# Reading an antibody interface on the Lcl C-terminal domain

The target was a bacterial Lcl C-terminal domain-containing protein, and the sequence used may be just one domain of it. The site consisted largely of strands rich in tryptophan, tyrosine and serine, bordered by loops carrying several charged residues.

Target sequence: MSQPKYIKIGADGAHLPDDATEWVAVHLPEHGLTFSATSVVDEDVPHADCEAACKALTLTGHSDWDLPTIDELQLLIDRSRYNPAIDTDFFRDIQSDWYWSKTPAAWSSSAAWLVGFYIGSVSYYRRHGGGFALAVRRSGQ

The starting binder, an antibody Fv: VH: EVQLVESGGGLVQPGGSLRLSCAASGFTFSHAHMSWVRQAPGKGPEWVANIMFVDGFTHYVDSVKGRFTISRDNAKNSLYLQMNSLRAEDTAVYYCARSESPGFEFDYWGQGTLVTVSS VL: DIQMTQSPSSLSASVGDRVTVTCRASEFISKRVNWYQQKPGKAPKVLIYAASYLESGVPSRFSGSGSGTDFTLTISSLQPEDFATYYCQQNKLGIITFGQGTKLEIK

Computed backbone of the complex, before any changes:
């Protein structure tokens, strides 16, 4: 029996049906990952501020949120869409812009990988550059 | 040291074609976002096209869409611009420019190659 | 496309002066602005990225500020080598536009 790609998660952590109109997070059952449904920062900010925002987040009754790795963040790219290149039935108020990962660039500690949800691009940027963030929890891991 | 050397410019009639090349050295070309930026005499720079190192995705300024094609050959450390259906307003110095970031701060530029489109 | 409008178009200044150049975007671009210096016969050179961060090897007399639509480049004490044309450049979503330039001339 195949699992759905995404499950809406309510504020109390409940799994919700696809037609739910109120949710705060999105669970990926195949990967054991739960993402915030929206950015944890209101504007594009440096990498360190995005890390701090994820660490300070309390959502779904949990406080173990983190900045995703680049491999985790790439799971959200939907290149069948653009502006933004993500499933907006599940991810709310997404900017068609750059979103930070926690994965450092192997050739420079001053840079980290990120995803651009305008067209689903993957790149890296110097950590002082601005970016948004989706937080992730690795439940049941 | 980082070097970018453009070639292939010249005089061409309207409607004609040119292919520009940029030879790169002194950095990991396959990890750089590359662009063509042009500058008409007495004017500011105008970005023309870019090609990203991840998946090779390309963007163009509207005025060249359908006429210009940016490409790269990572094995030869080379960037190209195929320019077709050239117009007088394409007259400019064409620079090859590097960015190692989606911020597109072009930290290295070549010397430029002049393209003149004139009858 | 996002338009970048610089002011002034040109200015004259003396060595030791404090100089400010402004750049306005036609829409919100957050801090996605770079600043360049261009001397005659040479390609542009990046000075500032992400509105306010100094590129490696650029003298500390250069600084940038701003967010949203209004940005400034400041030279705190003008040096002889600073006479050049200055450009702002936005890079929101990989769509890149430059301002028309500000020519800084020696008085």

All structures and binding outcomes here came from computation, and none was measured. Numbering is sequential along each chain and follows no antibody scheme. Binder residues carry a VH or VL label, and unlabelled residues belong to the target. Each variant was built on the best design so far, called the template, and compared with it.

## The VL loops and their VH neighbours

The first variant had serine in place of VL Tyr53, a CDR-L2 residue whose ring lay against the target's His128. Engagement with the target was predicted to be roughly preserved, and the template stayed as it was. Serine only grazed His128, while VL Lys31 picked up a salt bridge to Glu43 and a backbone hydrogen bond to Asp44. Either the ring contributed little or these contacts made up for it.

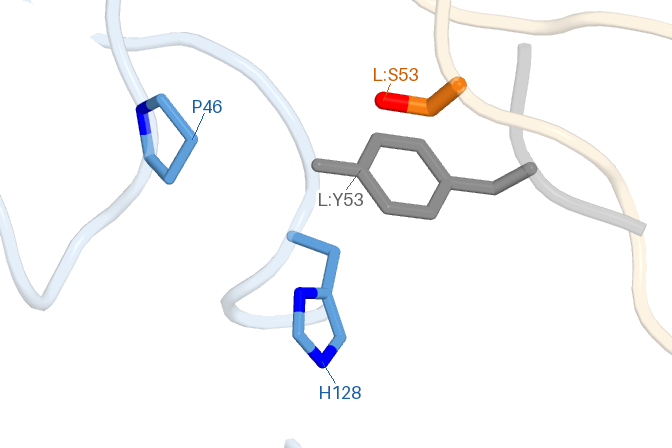
Serine (orange) in place of VL Tyr53 (gray), with the target's Pro46 and His128 in blue. Here and below, any dashes link polar atoms that lie close in one sampled model; some don't hold up in repeat predictions, and the text doesn't count them.

Next came asparagine in place of VL Arg32, with glycine in place of VL Tyr53, the His128 contact. The CDR-L1 arginine had formed salt bridges with Asp44 and Asp97, leaned on Trp98 and hydrogen bonded to the Gly130 backbone. With both mutations in place, predicted binding fell. No reliable pose emerged. A short, neutral asparagine probably could not serve the two aspartates, though the glycine may also have loosened CDR-L2.

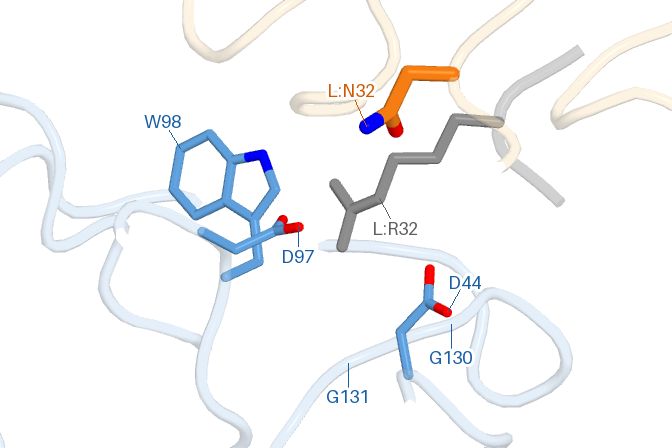
Asparagine in place of VL Arg32, shown with the target's Asp44, Asp97, Trp98 and Gly130.

Another variant put tryptophan in place of that same VL Arg32 and asparagine in place of VH His33, which had hydrogen bonded to Ser123. With these installed, the Fv was expected to be an inferior binder. Its placement was too uncertain to read contacts from. Tryptophan offers bulk without positive charge, a plausible mismatch for an acidic patch, but its effect could not be separated from the VH mutation.

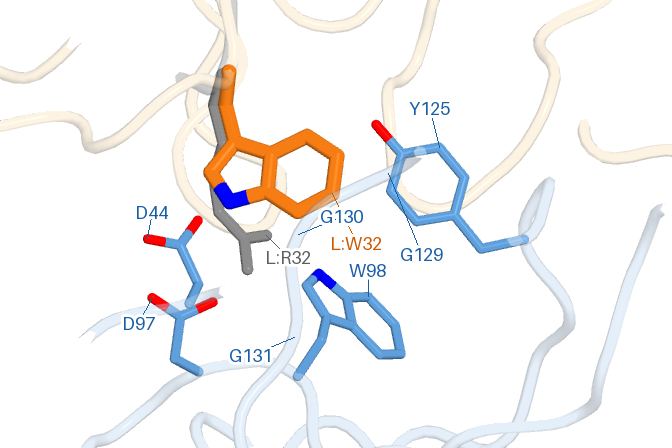
Tryptophan in place of VL Arg32, laid onto the template's pose near the target's Asp44, Asp97, Trp98 and Tyr125.

Lysine in place of VH Glu100 was paired with proline in place of VL Ala50. The CDR-H3 glutamate had met Tyr124 through packing and a backbone hydrogen bond, whereas the alanine only brushed Tyr125, His128 and Gly129. The target was predicted to find this variant a looser partner. The model settled on no dependable pose. Lysine may have been repelled by nearby Arg126, or proline may have strained CDR-L2.

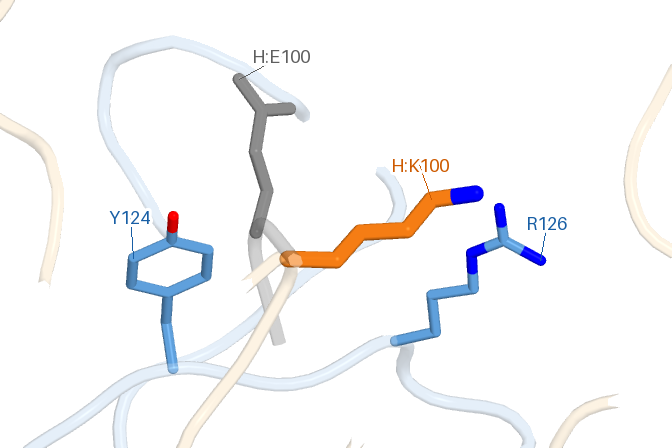
Lysine in place of VH Glu100, beside the target's Tyr124 and Arg126.

## The VH loops along the central strand

Aspartate in place of VH His33 came together with tyrosine in place of VH Met52. The histidine had bonded to Ser123, and the CDR-H2 methionine had rested on Trp98. Owing to this pair, the modelled complex strengthened, and the variant became the template. VH Asp33 kept the Ser123 hydrogen bond, VH Tyr52 lay over Ser121 and Ser123, and VH Ser101 gained a backbone hydrogen bond to Ser123. The small serines probably left room for a flat ring, and a carboxylate is a good acceptor for a hydroxyl, but neither mutation was tested alone.

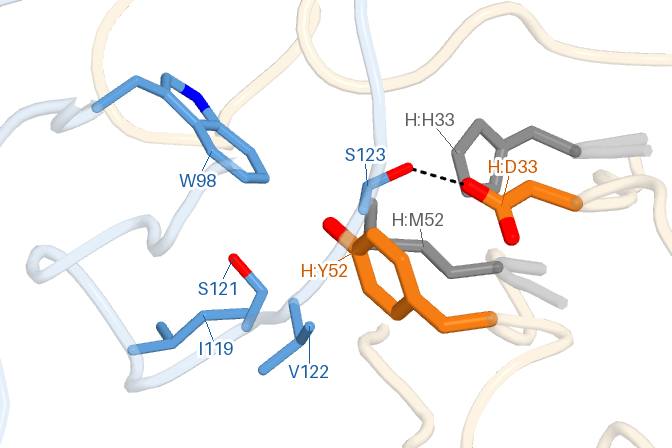
Tyrosine in place of VH Met52 and aspartate in place of VH His33, with the target's Trp98, Ser121 and Ser123.

Isoleucine was then put in place of VH Phe57, which sat against Arg79 and Ile119. Computed engagement was enhanced, and the mutation was carried forward. Isoleucine kept both partners. Elsewhere VH His59 took up contact with Tyr118 as VL Leu93 lost it, and VL Arg32 added packing against Asp44. The smaller, branched side chain may have let its neighbours settle, although its own contacts did not explain the gain.

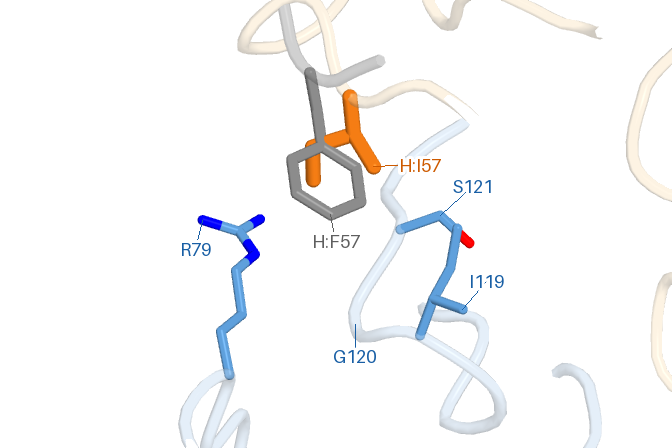
Isoleucine in place of VH Phe57, near the target's Arg79, Ile119, Gly120 and Ser121.

The next variant had leucine in place of VH Val54, which touched Trp113 and Val122, and proline in place of VL Arg32, the partner of Asp44 and Asp97. With these in place, predicted binding fell steeply. No trustworthy pose was found. Proline was the likelier culprit, since it removes the charge and constrains the backbone, while leucine keeps valine's hydrophobic character.

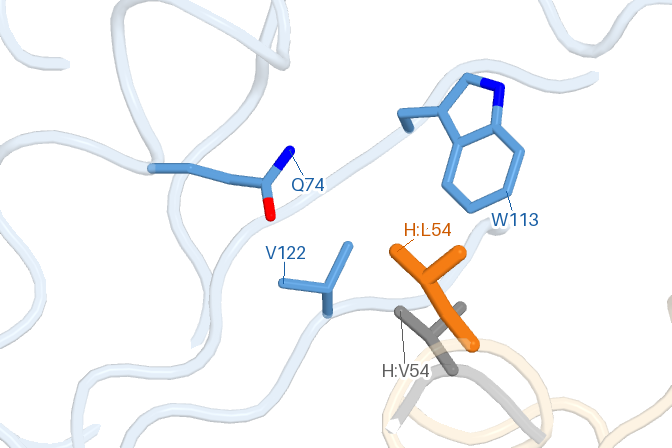
Leucine in place of VH Val54, with the target's Gln74, Trp113 and Val122.

Alanine in place of VH Val54 shortened the side chain facing Trp113 and Val122. With it installed, the Fv was predicted to be a roughly equivalent binder, so the template kept valine. Alanine still reached Val122 but lost Trp113. Meanwhile VH His31 met Trp107, VL Leu93 regained Tyr118, and VL Lys92 formed a salt bridge with Asp97, which may have offset a modest loss.

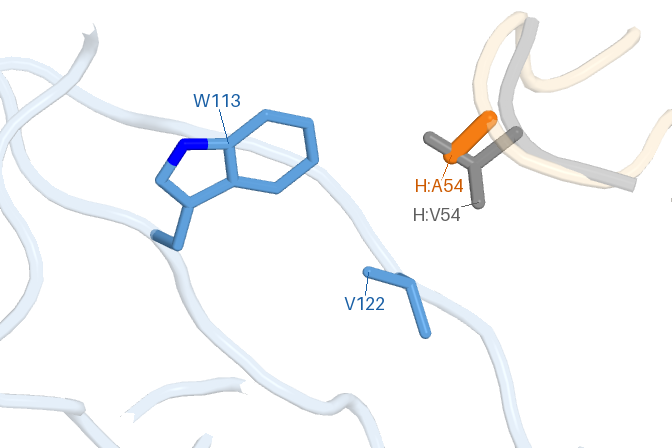
Alanine in place of VH Val54, next to the target's Trp113 and Val122.

## CDR-H3, VL and the flanking contacts

Glycine in place of VH Val54 removed that side chain altogether, and it came with aspartate in place of VH Pro102, which had nestled among Trp98, Leu114 and Tyr125. The target was expected to find this a far looser partner. Glycine hardly reached Val122. Aspartate kept Trp98 and Tyr125 and made a backbone-to-backbone hydrogen bond with Tyr124, but lost Leu114. Putting a charge in a hydrophobic hollow probably cost more than that bond repaid, and both mutations may have made their loops floppier.

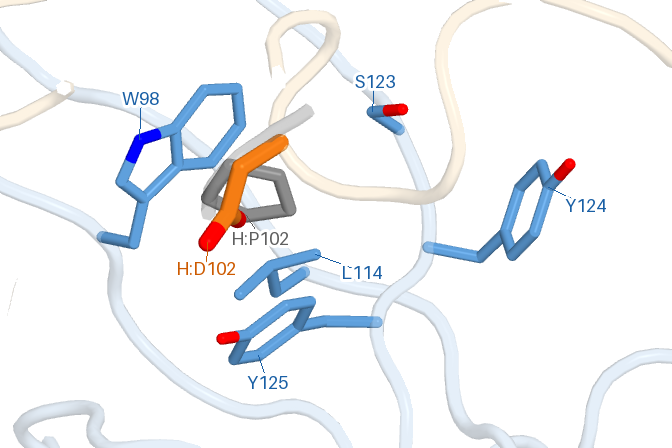
Aspartate in place of VH Pro102, among the target's Trp98, Leu114, Tyr124 and Tyr125.

Aspartate in place of VH Glu105 was combined with leucine in place of VL Tyr49. The glutamate had touched and hydrogen bonded to Tyr125 and formed a salt bridge with Arg126, against which the framework tyrosine also lay. Owing to these mutations, the modelled complex weakened greatly. Both new side chains made only glancing contact, and a new salt bridge from VH Glu100 to Arg126 did not rescue the variant. Reach seemed to matter here, since aspartate has glutamate's charge but is one methylene shorter.

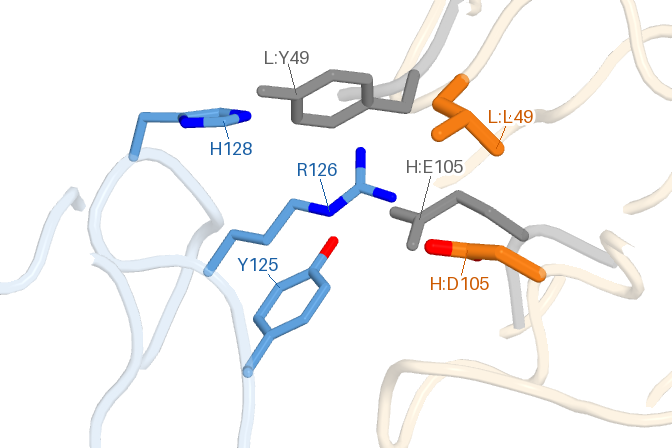
Aspartate in place of VH Glu105 and leucine in place of VL Tyr49, with the target's Tyr125, Arg126 and His128.

In CDR-L1, asparagine went in place of VL Ser30 and glutamate in place of VL Arg32. The serine had hydrogen bonded to Asp44, and the arginine had paired with both Asp44 and Asp97. Engagement was predicted to be severely impaired. The Fv could not be placed with confidence, but an acid facing two aspartates would be expected to turn attraction into repulsion. The asparagine's share remained unknown.

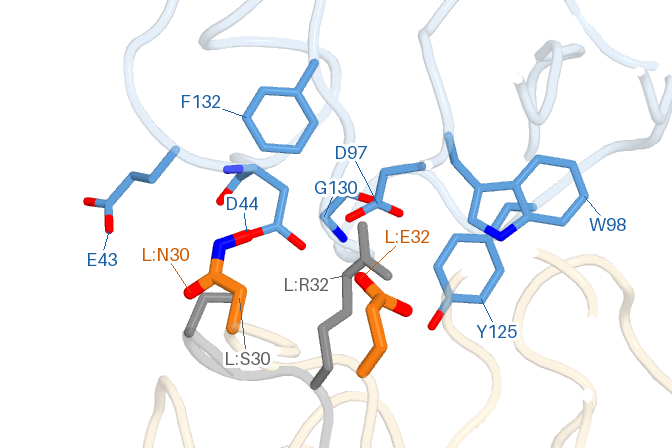
Glutamate in place of VL Arg32 and asparagine in place of VL Ser30, near the target's Glu43, Asp44, Asp97 and Trp98.

Proline in place of VL Tyr53 again altered the residue resting on His128. With proline there, computed binding fell. The new residue held no consistent contact with the target. Because serine had been tolerated on the earlier template, proline's effect on the CDR-L2 backbone was a likelier cause than the missing ring.

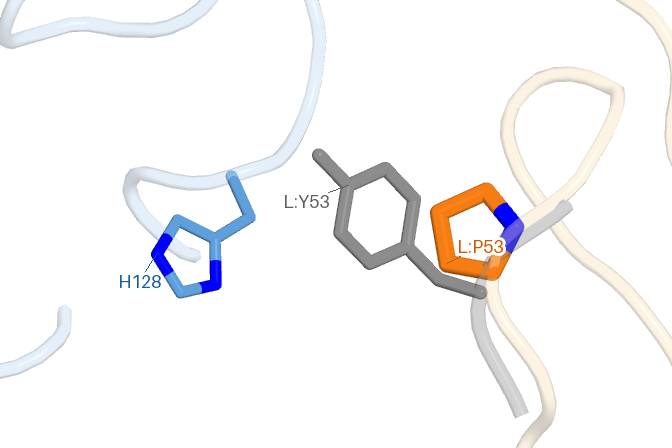
Proline in place of VL Tyr53, shown with the target's His128.

Leucine in place of VH Val54, the contact for Trp113 and Val122, was next paired with glycine in place of VL Tyr49, which flanked Arg126. With both installed, the Fv was predicted to be an inferior binder. Leucine retained both of valine's partners, whereas glycine scarcely met Arg126. New salt bridges from VH Glu100 to Arg126 and VL Lys31 to Glu43 were not enough to compensate. Losing the ring beside the arginine was the more plausible cause.

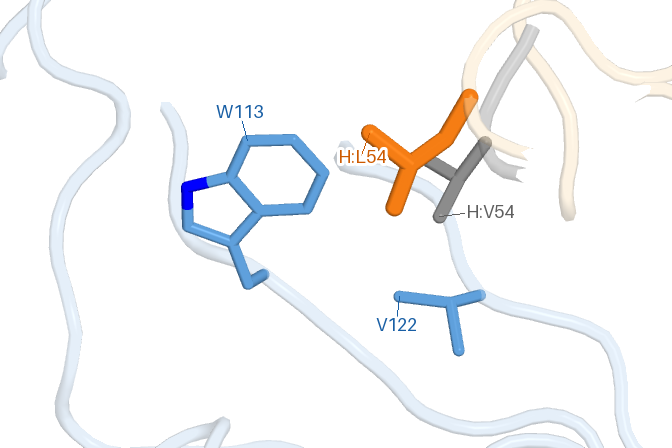
Leucine in place of VH Val54, beside the target's Trp113 and Val122.

Arginine in place of VH Glu105, the partner of Tyr125 and Arg126, came with glutamine in place of VL Tyr53, the partner of His128. In the prediction, the target found this variant a looser partner. VH Arg105 sat close to the like-charged Arg126, and the glutamine found no lasting contact. Arg126 also lost its salt bridge to VL Glu55 while gaining one to VH Glu100. Charge repulsion probably contributed to the decline.

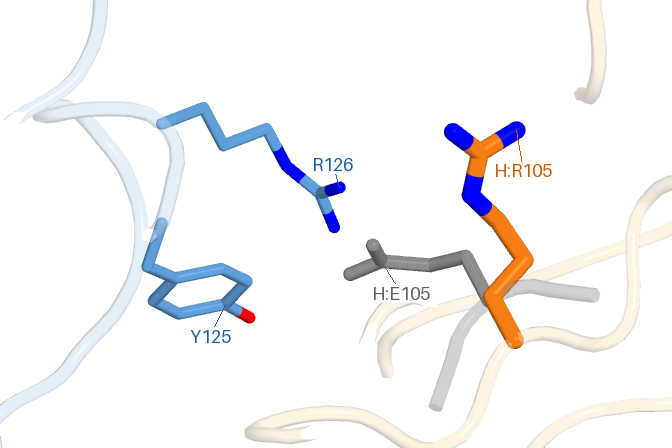
Arginine in place of VH Glu105, with the target's Tyr125 and Arg126.

## The edge around Trp107 and Trp113

Arginine was put in place of VH His31, a CDR-H1 residue that had made a backbone hydrogen bond to Tyr124. Owing to this single mutation, the predicted complex strengthened, and arginine joined the template. It lay against Trp107, although the backbone bond was not seen in this model. A long, cationic side chain suits an indole ring, so a cation–π interaction was a reasonable explanation.

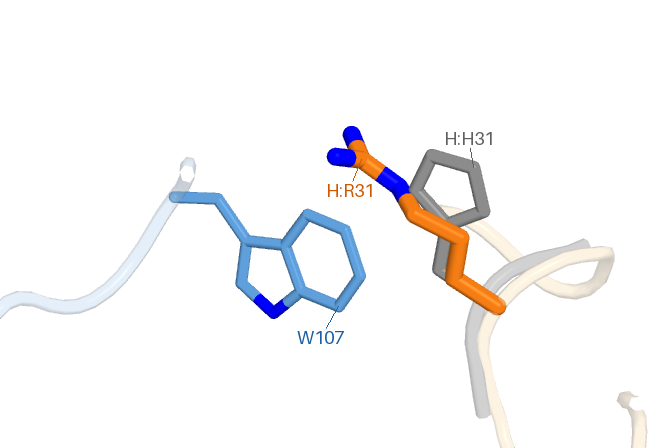
Arginine in place of VH His31, next to the target's Trp107.

Tyrosine in place of VH Val54 was combined with glutamine in place of VH Glu100. In this template the valine rested only on Val122, and the glutamate just skimmed Tyr125 and Arg126. Predicted engagement was enhanced, and both mutations were kept. VH Tyr54 spanned Gln74, Trp113 and Val122 and hydrogen bonded to Gln74, while VH Gln100 remained marginal. Packing also appeared between VH Ile57 and Ser121, VH Glu105 and Arg126, and VL Ile95 and Tyr118. Tyrosine's reach and hydroxyl offered a plausible reason, but removing the glutamate's charge may also have helped.

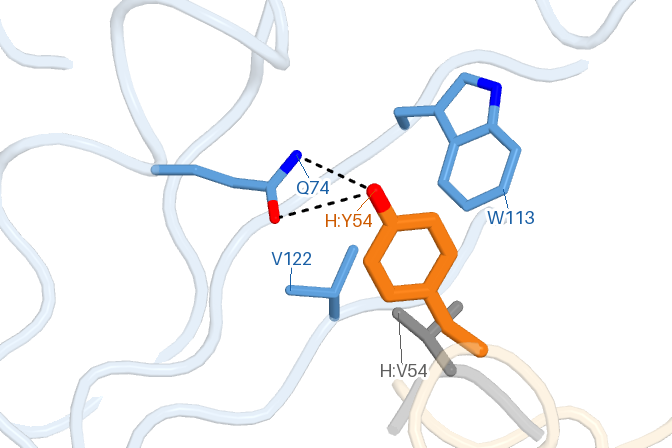
Tyrosine in place of VH Val54, with the target's Gln74, Trp113 and Val122.

## The interface as a whole

That variant was the best overall and was predicted to bind far better than the starting Fv. It carried VH Arg31, VH Asp33, VH Tyr52, VH Tyr54, VH Ile57 and VH Gln100, with VL unchanged.

Final sequence: VH: EVQLVESGGGLVQPGGSLRLSCAASGFTFSRADMSWVRQAPGKGPEWVANIYFYDGITHYVDSVKGRFTISRDNAKNSLYLQMNSLRAEDTAVYYCARSQSPGFEFDYWGQGTLVTVSS VL: DIQMTQSPSSLSASVGDRVTVTCRASEFISKRVNWYQQKPGKAPKVLIYAASYLESGVPSRFSGSGSGTDFTLTISSLQPEDFATYYCQQNKLGIITFGQGTKLEIK

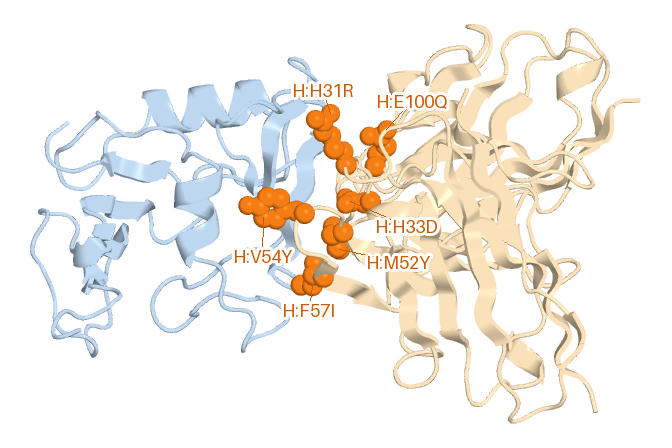
The whole final complex, with the target pale blue, the binder pale orange and the side chains that differ from the start as orange spheres.

The predictions favored a binder that covered the target's aromatic strands and matched the charges beside them. For Asp44 and Asp97, that meant a long, positive side chain, VL Arg32. Every variant lacking it fared worse, though each carried a second mutation. Arg126 was best served by the long acids VH Glu105 and VL Glu55 together with the ring of VL Tyr49. The hollow formed by Trp98, Leu114 and Tyr125 suited the compact, nonpolar VH Pro102.

In the other VH loops, the predictions favored arginine at VH 31 against Trp107, aspartate at VH 33 paired with tyrosine at VH 52 over the serines, and a branched aliphatic residue at VH 57. VH 54 tolerated alanine, but tyrosine, introduced alongside VH Gln100, reached further across the site. They argued against like charges facing the aspartates or Arg126, shorter side chains around Arg126, a charge in the hydrophobic hollow, and proline at the positions tried in CDR-L1 and CDR-L2.